Researcher: The target is a YfbU family protein, with the sequence MDIKDKINTILLCDIAIHLGIETDIDPQLVKYAVSSGNDWVMKAEYSHLGVDEPSKEDRDFVTAVLNMYRGLSNAFRKLSDDEQKELVRDHHLKIHDGEIQLPGFDGNNECDYFSIIEAYQKIDRFPEQKQPIANTHSRTEHLYNAMLDEFKKIDAVNRSWDLSKEELASILSTAPRSF

The starting minibinder is GSILYSENDTPEERERKEKEFKEKIERIKKRKKEMKDEDEDDILKFIENSVYELAYRYPLFLEEAKELYQELKSQ

Predicted structure:
Amino acid sequence: MDIKDKINTILLCDIAIHLGIETDIDPQLVKYAVSSGNDWVMKAEYSHLGVDEPSKEDRDFVTAVLNMYRGLSNAFRKLSDDEQKELVRDHHLKIHDGEIQLPGFDGNNECDYFSIIEAYQKIDRFPEQKQPIANTHSRTEHLYNAMLDEFKKIDAVNRSWDLSKEELASILSTAPRSF
Amino acid sequence: GSILYSENDTPEERERKEKEFKEKIERIKKRKKEMKDEDEDDILKFIENSVYELAYRYPLFLEEAKELYQELKSQ
């Protein structure tokens, strides 16, 4: 933290203290930590705030998965009722308002993916994926990448989501298992 | 185009949605031109993300969103 940031933080803490603002943040503690060079105390006390930004690679991956499911859902909605029922049965799909729901991510090893979706939804992006996003209890990245590889191979974007039941089934064949 | 995608929209709602859709297309085209010096992979991701958002929000204009994708990708 450079000196300009320290001064600004200290002034904001003094304002908050003066106004008696009710908040989960303790401005006296923050002021102490910043002015004494003990920022590590802030990480200890507010560990839920000290998380680094998810990597660009992780953000791009999750965005690609979300967009793929939009494409899958668009193609799915164009299928006949019988074709839809077959896909739901064969691939254990969860459908909400015509949108195929993500099978989820590993809650232990892939927690950044959950965070990225939550952040998107705070700005009204991808609301069709309903919270809570499911916990698969096993890593999913390689499975979604296999789906994305097939999605790209079929050239689904250029075909404008005009996919057959068989092409949807091919992409869905490697989807993570949702419980 | 066909209006088979939204039976519940009034003519006024369709007109409003069409105006919104056209405005978003122009913003996307403008942003893409501003990205001329950016990495090609990032430009492609922007195009794809934009088209997916249009198709989701404006299903009545799905064919127009498809046309935009081809136009932007070919440039």

Modeller: All the structures and binding effects discussed here are computed predictions, not laboratory measurements.

Researcher: Would Y52E+E53H make the binder better?

Modeller: Probably not; it looks worse, so the starting design stays as the reference. On binder helix 3, Y52 nestles against target N67, F151, V157 and W161, while binder E53 forms salt bridges with target R70 and R125. The mutant has no reliable bound position. Putting a charge in a largely hydrophobic site could hurt, as could taking one away from the arginines.

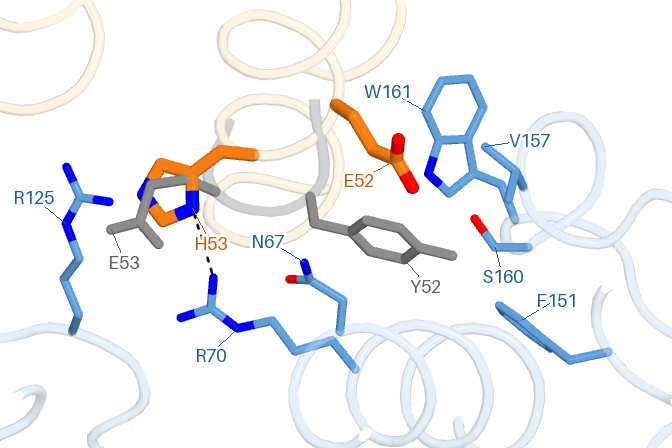
Y52E+E53H, with old side chains in gray, new ones in orange, and target residues, including R70, R125 and W161, in blue. Each close-up shows one of several predicted models, with close polar atoms joined by dashes; some don't hold up in repeat predictions, and the text doesn't count them.

Researcher: Suppose K45W+N49S+Y52K is introduced. What happens to binding?

Modeller: It is predicted to weaken, and the binder's placement becomes uncertain. In the reference, binder K45 pairs with target D60, and binder N49 hydrogen-bonds to target N67. Tryptophan lacks lysine's charge, serine has less reach than asparagine, and Y52K again swaps a ring for a charge. Any of these may contribute.

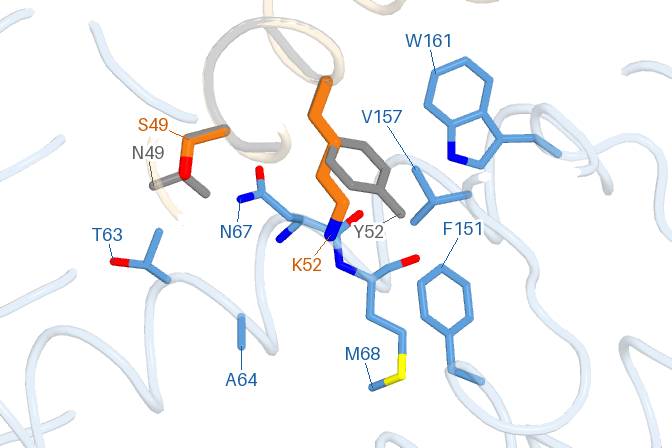
Y52K and N49S overlaid on the reference pose, near target N67, F151, V157 and W161.

Researcher: What would you expect from V51I+R57H?

Modeller: Expect much stronger binding; this mutant becomes the reference. On helix 3, binder V51 only grazes target W161, whereas the larger I51 rests against both that ring and target V157. Binder R57 makes a salt bridge and a backbone hydrogen bond to target D124, while H57 has no lasting contact. Fuller hydrophobic packing is a plausible cause, but neither edit can be credited alone.

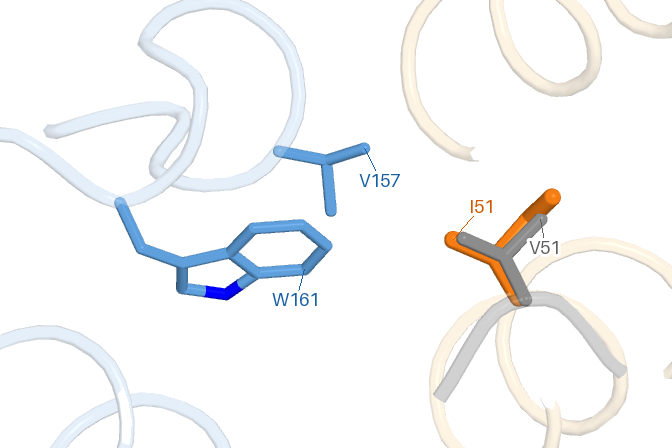
V51I beside target V157 and W161.

Researcher: Would Q70K bind more weakly than the reference, or more strongly?

Modeller: Far more weakly, by prediction, so it is dropped. Q70, on binder helix 4, hydrogen-bonds to target N158, which the lysine hardly brushes. The neutral amide apparently suits the target's asparagine better than a long, charged side chain does.

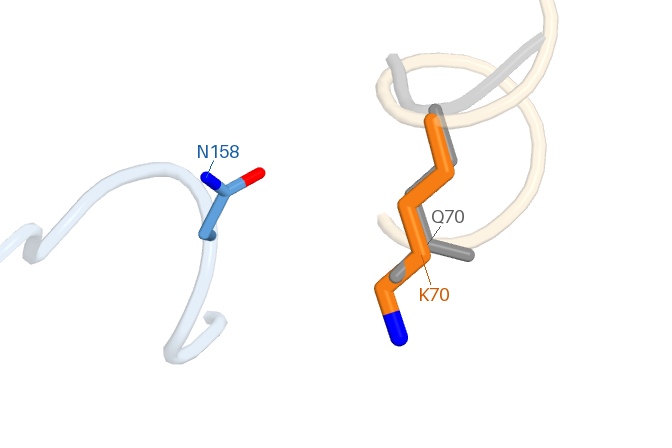
Q70K beside target N158.

Researcher: Does E53D+E63D compromise binding?

Modeller: Yes, the predicted loss is large, and the reference stands. Binder D53 keeps the salt bridge to target R70 but loses target R125. On helix 4, binder E63 hydrogen-bonds to target S160, whereas D63 finds no steady partner. Binder Y56 also comes away from target P127. Both edits preserve charge while shortening the side chain, suggesting that reach matters at one or both positions.

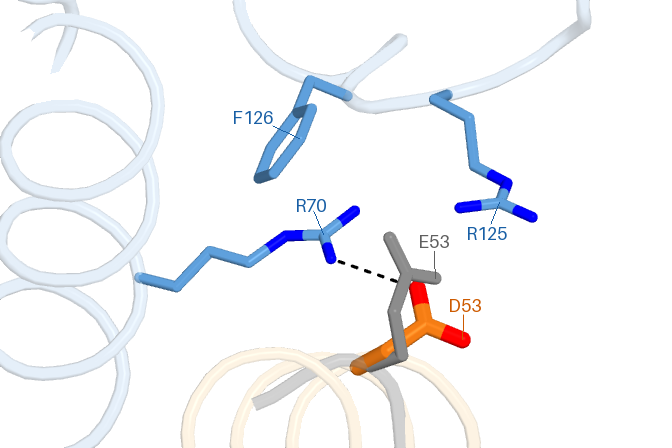
E53D with target R70, R125 and F126.

Researcher: Would K66H+Y69I be expected to raise or lower binding?

Modeller: The expectation is much lower binding, so neither edit is kept. Both sit on binder helix 4. H66 lies against target N158 as K66 does, but binder I69 touches only target V157, where Y69 also reaches target N158. Binder I51 loses its packing on target V157 and W161, and binder E63 its bond to target S160, so the pair may unsettle this whole patch.

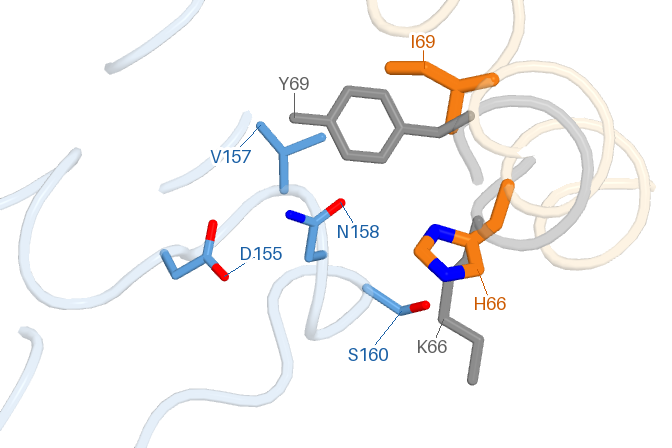
K66H+Y69I with target D155, V157, N158 and S160.

Researcher: Would F21M make the binder better?

Modeller: Probably, yes; it is predicted to improve binding and joins the reference. Position 21 is on binder helix 2, where neither phenylalanine nor the more flexible methionine keeps in touch with the target. The contacts do not explain the gain.

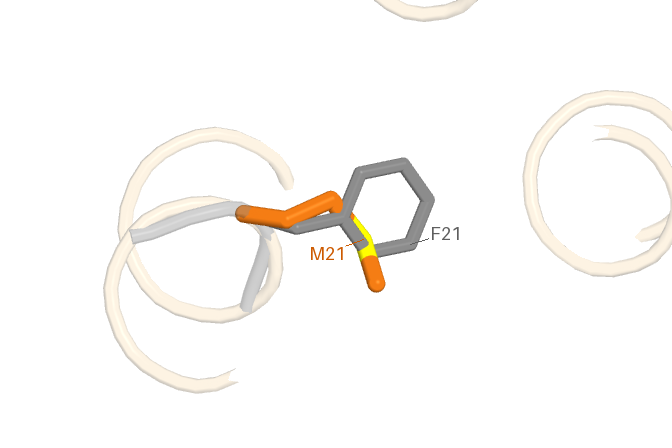
F21M, with no target residue near enough to draw.

Researcher: Suppose the binder takes K45Y+E48H+Y56D. What happens?

Modeller: Predicted binding falls sharply, leaving the reference in place. These helix 3 edits yield no dependable pose. In the reference, binder K45 pairs with target D60, binder E48 skims target N67, and binder Y56 lies against target R70 and E128. Y56D removes a broad ring and could bring a negative charge near the target's E128, though losing the lysine's salt bridge may also matter.

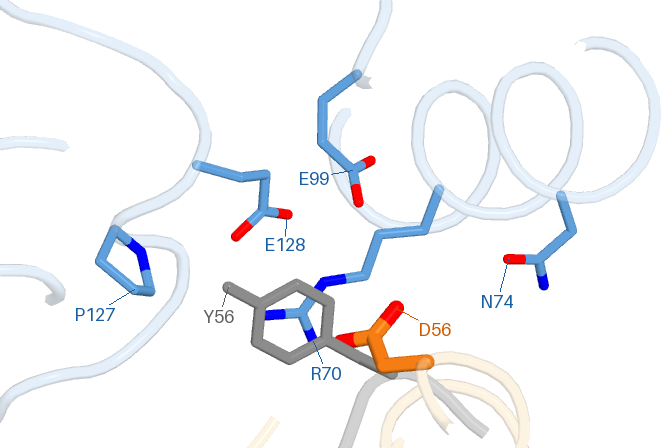
Y56D overlaid on the reference pose, near target R70, E99, P127 and E128.

Researcher: What would you expect from Y56S alone?

Modeller: Expect much weaker binding; it is not carried forward. The complex can no longer be modelled with confidence. Serine keeps a hydroxyl but lacks the ring that covers target R70 and E128, which suggests that binder position 56 needs that packing surface, even when no charge is introduced.

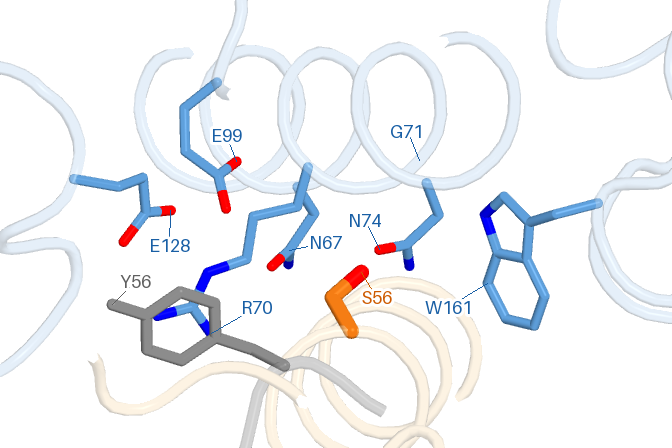
Y56S with nearby target residues, including R70, N74, E99 and E128.

Researcher: Would D42H+E53R bind more weakly or more strongly?

Modeller: Much more weakly, the prediction says, so the reference holds. Both edits remove acids from helix 3: binder D42 pairs with target K56, and binder E53 with target R70 and R125. The mutant has no convincing placement. An arginine facing those arginines would probably be repelled, but its effect cannot be separated from that of D42H.

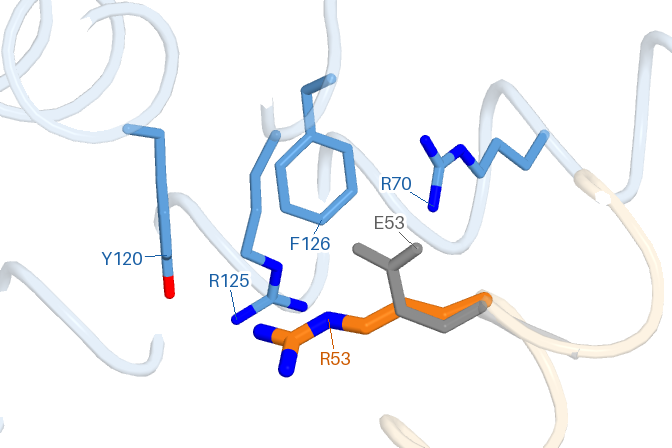
E53R overlaid on the reference pose, near target R70, Y120, R125 and F126.

Researcher: Does R16E+R27E+L44D compromise binding?

Modeller: No, it is a predicted improvement and becomes the reference. Binder positions 16 and 27 on helix 2, and 44 on helix 3, make no persistent target contact before or after. Binder I51 even loses its contact with target V157. The binder becomes considerably more negative, which might suit the basic residues around the target site, but direct contacts do not account for the result.

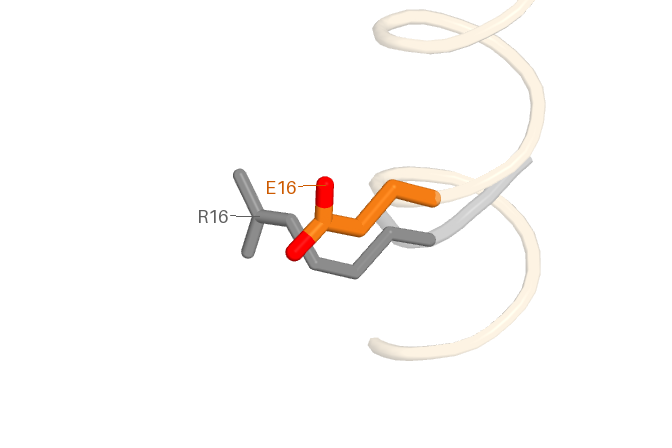
R16E, with no target residue within drawing distance.

Researcher: Would N49S+Y52F+Y56L raise or lower binding?

Modeller: It is expected to lower it greatly, and is set aside. In the reference, binder N49 and Y52 hydrogen-bond to target N67 and W161 respectively, and binder Y56 rests on target R70, P127 and E128. The mutant's pose is unresolved. Its side chains are all smaller, so lost hydrogen bonds, poorer packing or both could be responsible.

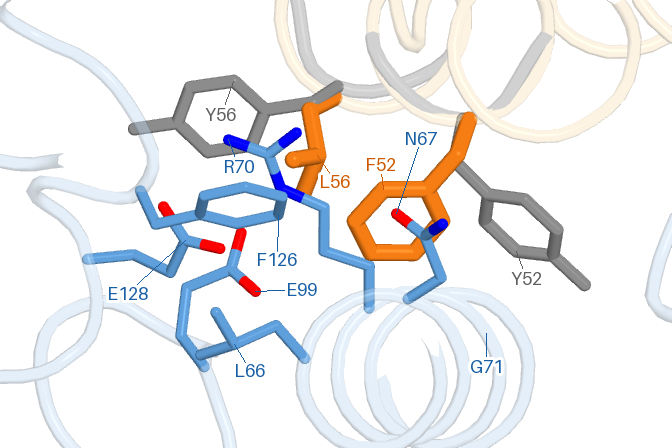
Y52F and Y56L overlaid on the reference pose, near target N67, R70, F126 and E128.

Researcher: Would D42N+N49L+E53K make the binder better?

Modeller: Probably not; it looks far worse and is discarded. No trustworthy bound arrangement emerges. The edits strike a row of polar contacts along helix 3: D42N removes the charge facing target K56, N49L removes the amide that bonds to target N67, and E53K reverses the charge facing target R70 and R125. Together they probably spoil the match with that surface.

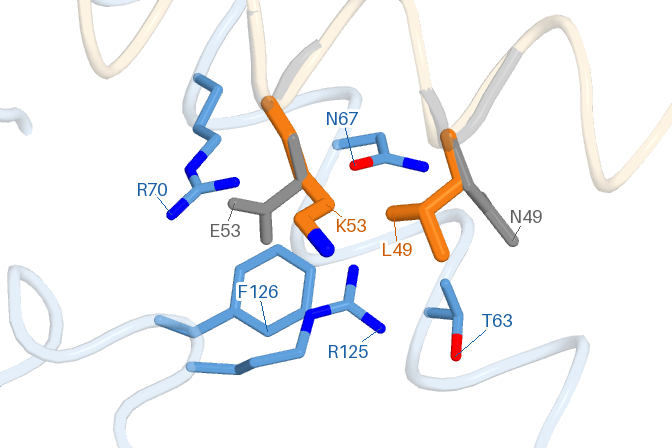
E53K and N49L overlaid on the reference pose, near target N67, R70 and R125.

Researcher: Suppose I51V+Y56S+Q70N is introduced. What happens to binding?

Modeller: It is predicted to weaken greatly, so the reference is unchanged. The mutant's contacts are too uncertain to read. The edits shorten binder I51 against target W161, remove the binder Y56 ring from target R70, P127 and E128, and shorten the amide reaching target N158. Y56S is already very damaging alone, so this says little about the other two.

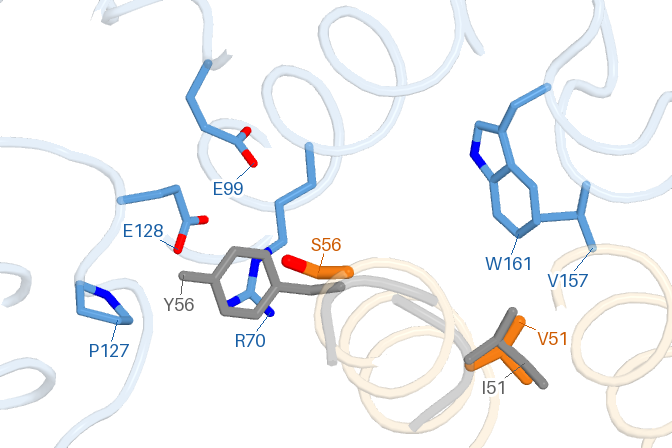
Y56S and I51V with target residues including R70, P127, E128, V157 and W161.

Researcher: What would you expect from Y52F alone?

Modeller: Expect much weaker binding, so the tyrosine stays. Binder F52 still sits against target N67, F151, V157 and W161, but the hydrogen bond to that tryptophan is gone. Binder E53 also stops packing against target R125, while binder I51 regains target V157. Since the edit removes only a hydroxyl, that group appears important, perhaps because its hydrogen bond helps seat the helix.

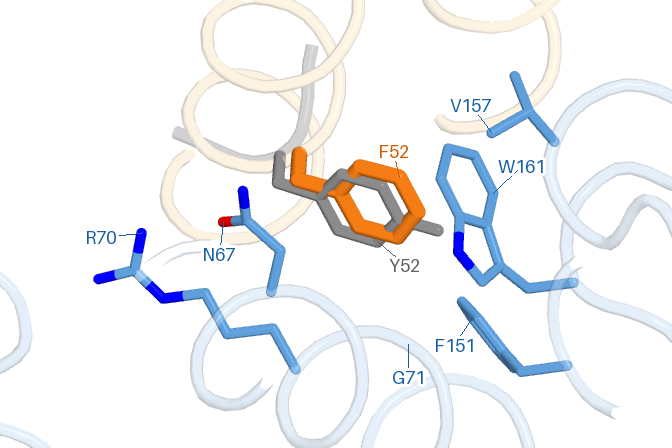
Y52F with target residues including N67, F151, V157 and W161.

Researcher: Which design comes out best overall?

Modeller: The one carrying V51I+R57H, F21M and R16E+R27E+L44D. It is predicted to bind far better than the starting design, with a confidently modelled interface. Its sequence is GSILYSENDTPEEREEKEKEMKEKIEEIKKRKKEMKDEDEDDIDKFIENSIYELAYHYPLFLEEAKELYQELKSQ

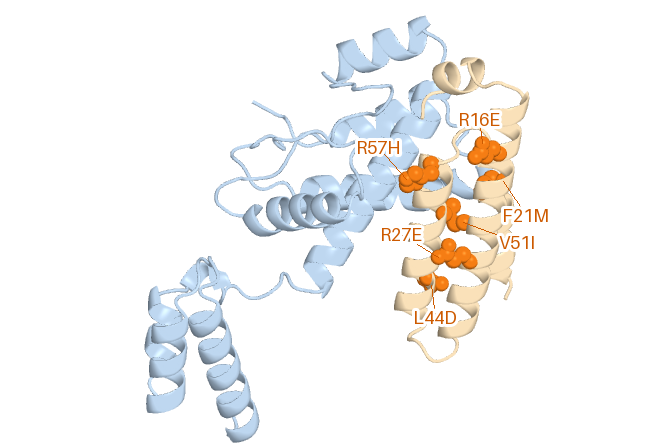
The whole final complex, with the target pale blue, the binder pale orange, and side chains that differ from the start as orange spheres.

Researcher: What does this target want from a binder?

Modeller: The predictions favor an interface carried by binder helices 3 and 4. Single edits give the clearest evidence: tyrosine at 52, hydroxyl included, beside target W161; a broad ring at 56 against target R70 and E128; and glutamine rather than lysine at 70, facing target N158.

Combined edits suggest, less firmly, keeping binder E53 to span target R70 and R125, binder D42 and K45 opposite target K56 and D60, and binder N49 for target N67. They also favor binder I51 against target W161, binder E63 reaching target S160, and binder Y69 across target V157 and N158. Away from the contacts, binder M21 and the acidic set E16, E27 and D44 are favored for unclear reasons.

The predictions argue against a charge at binder position 52, a positive charge at 53, and trimming side chains that pack against or bond to the target, even when the replacement looks conservative.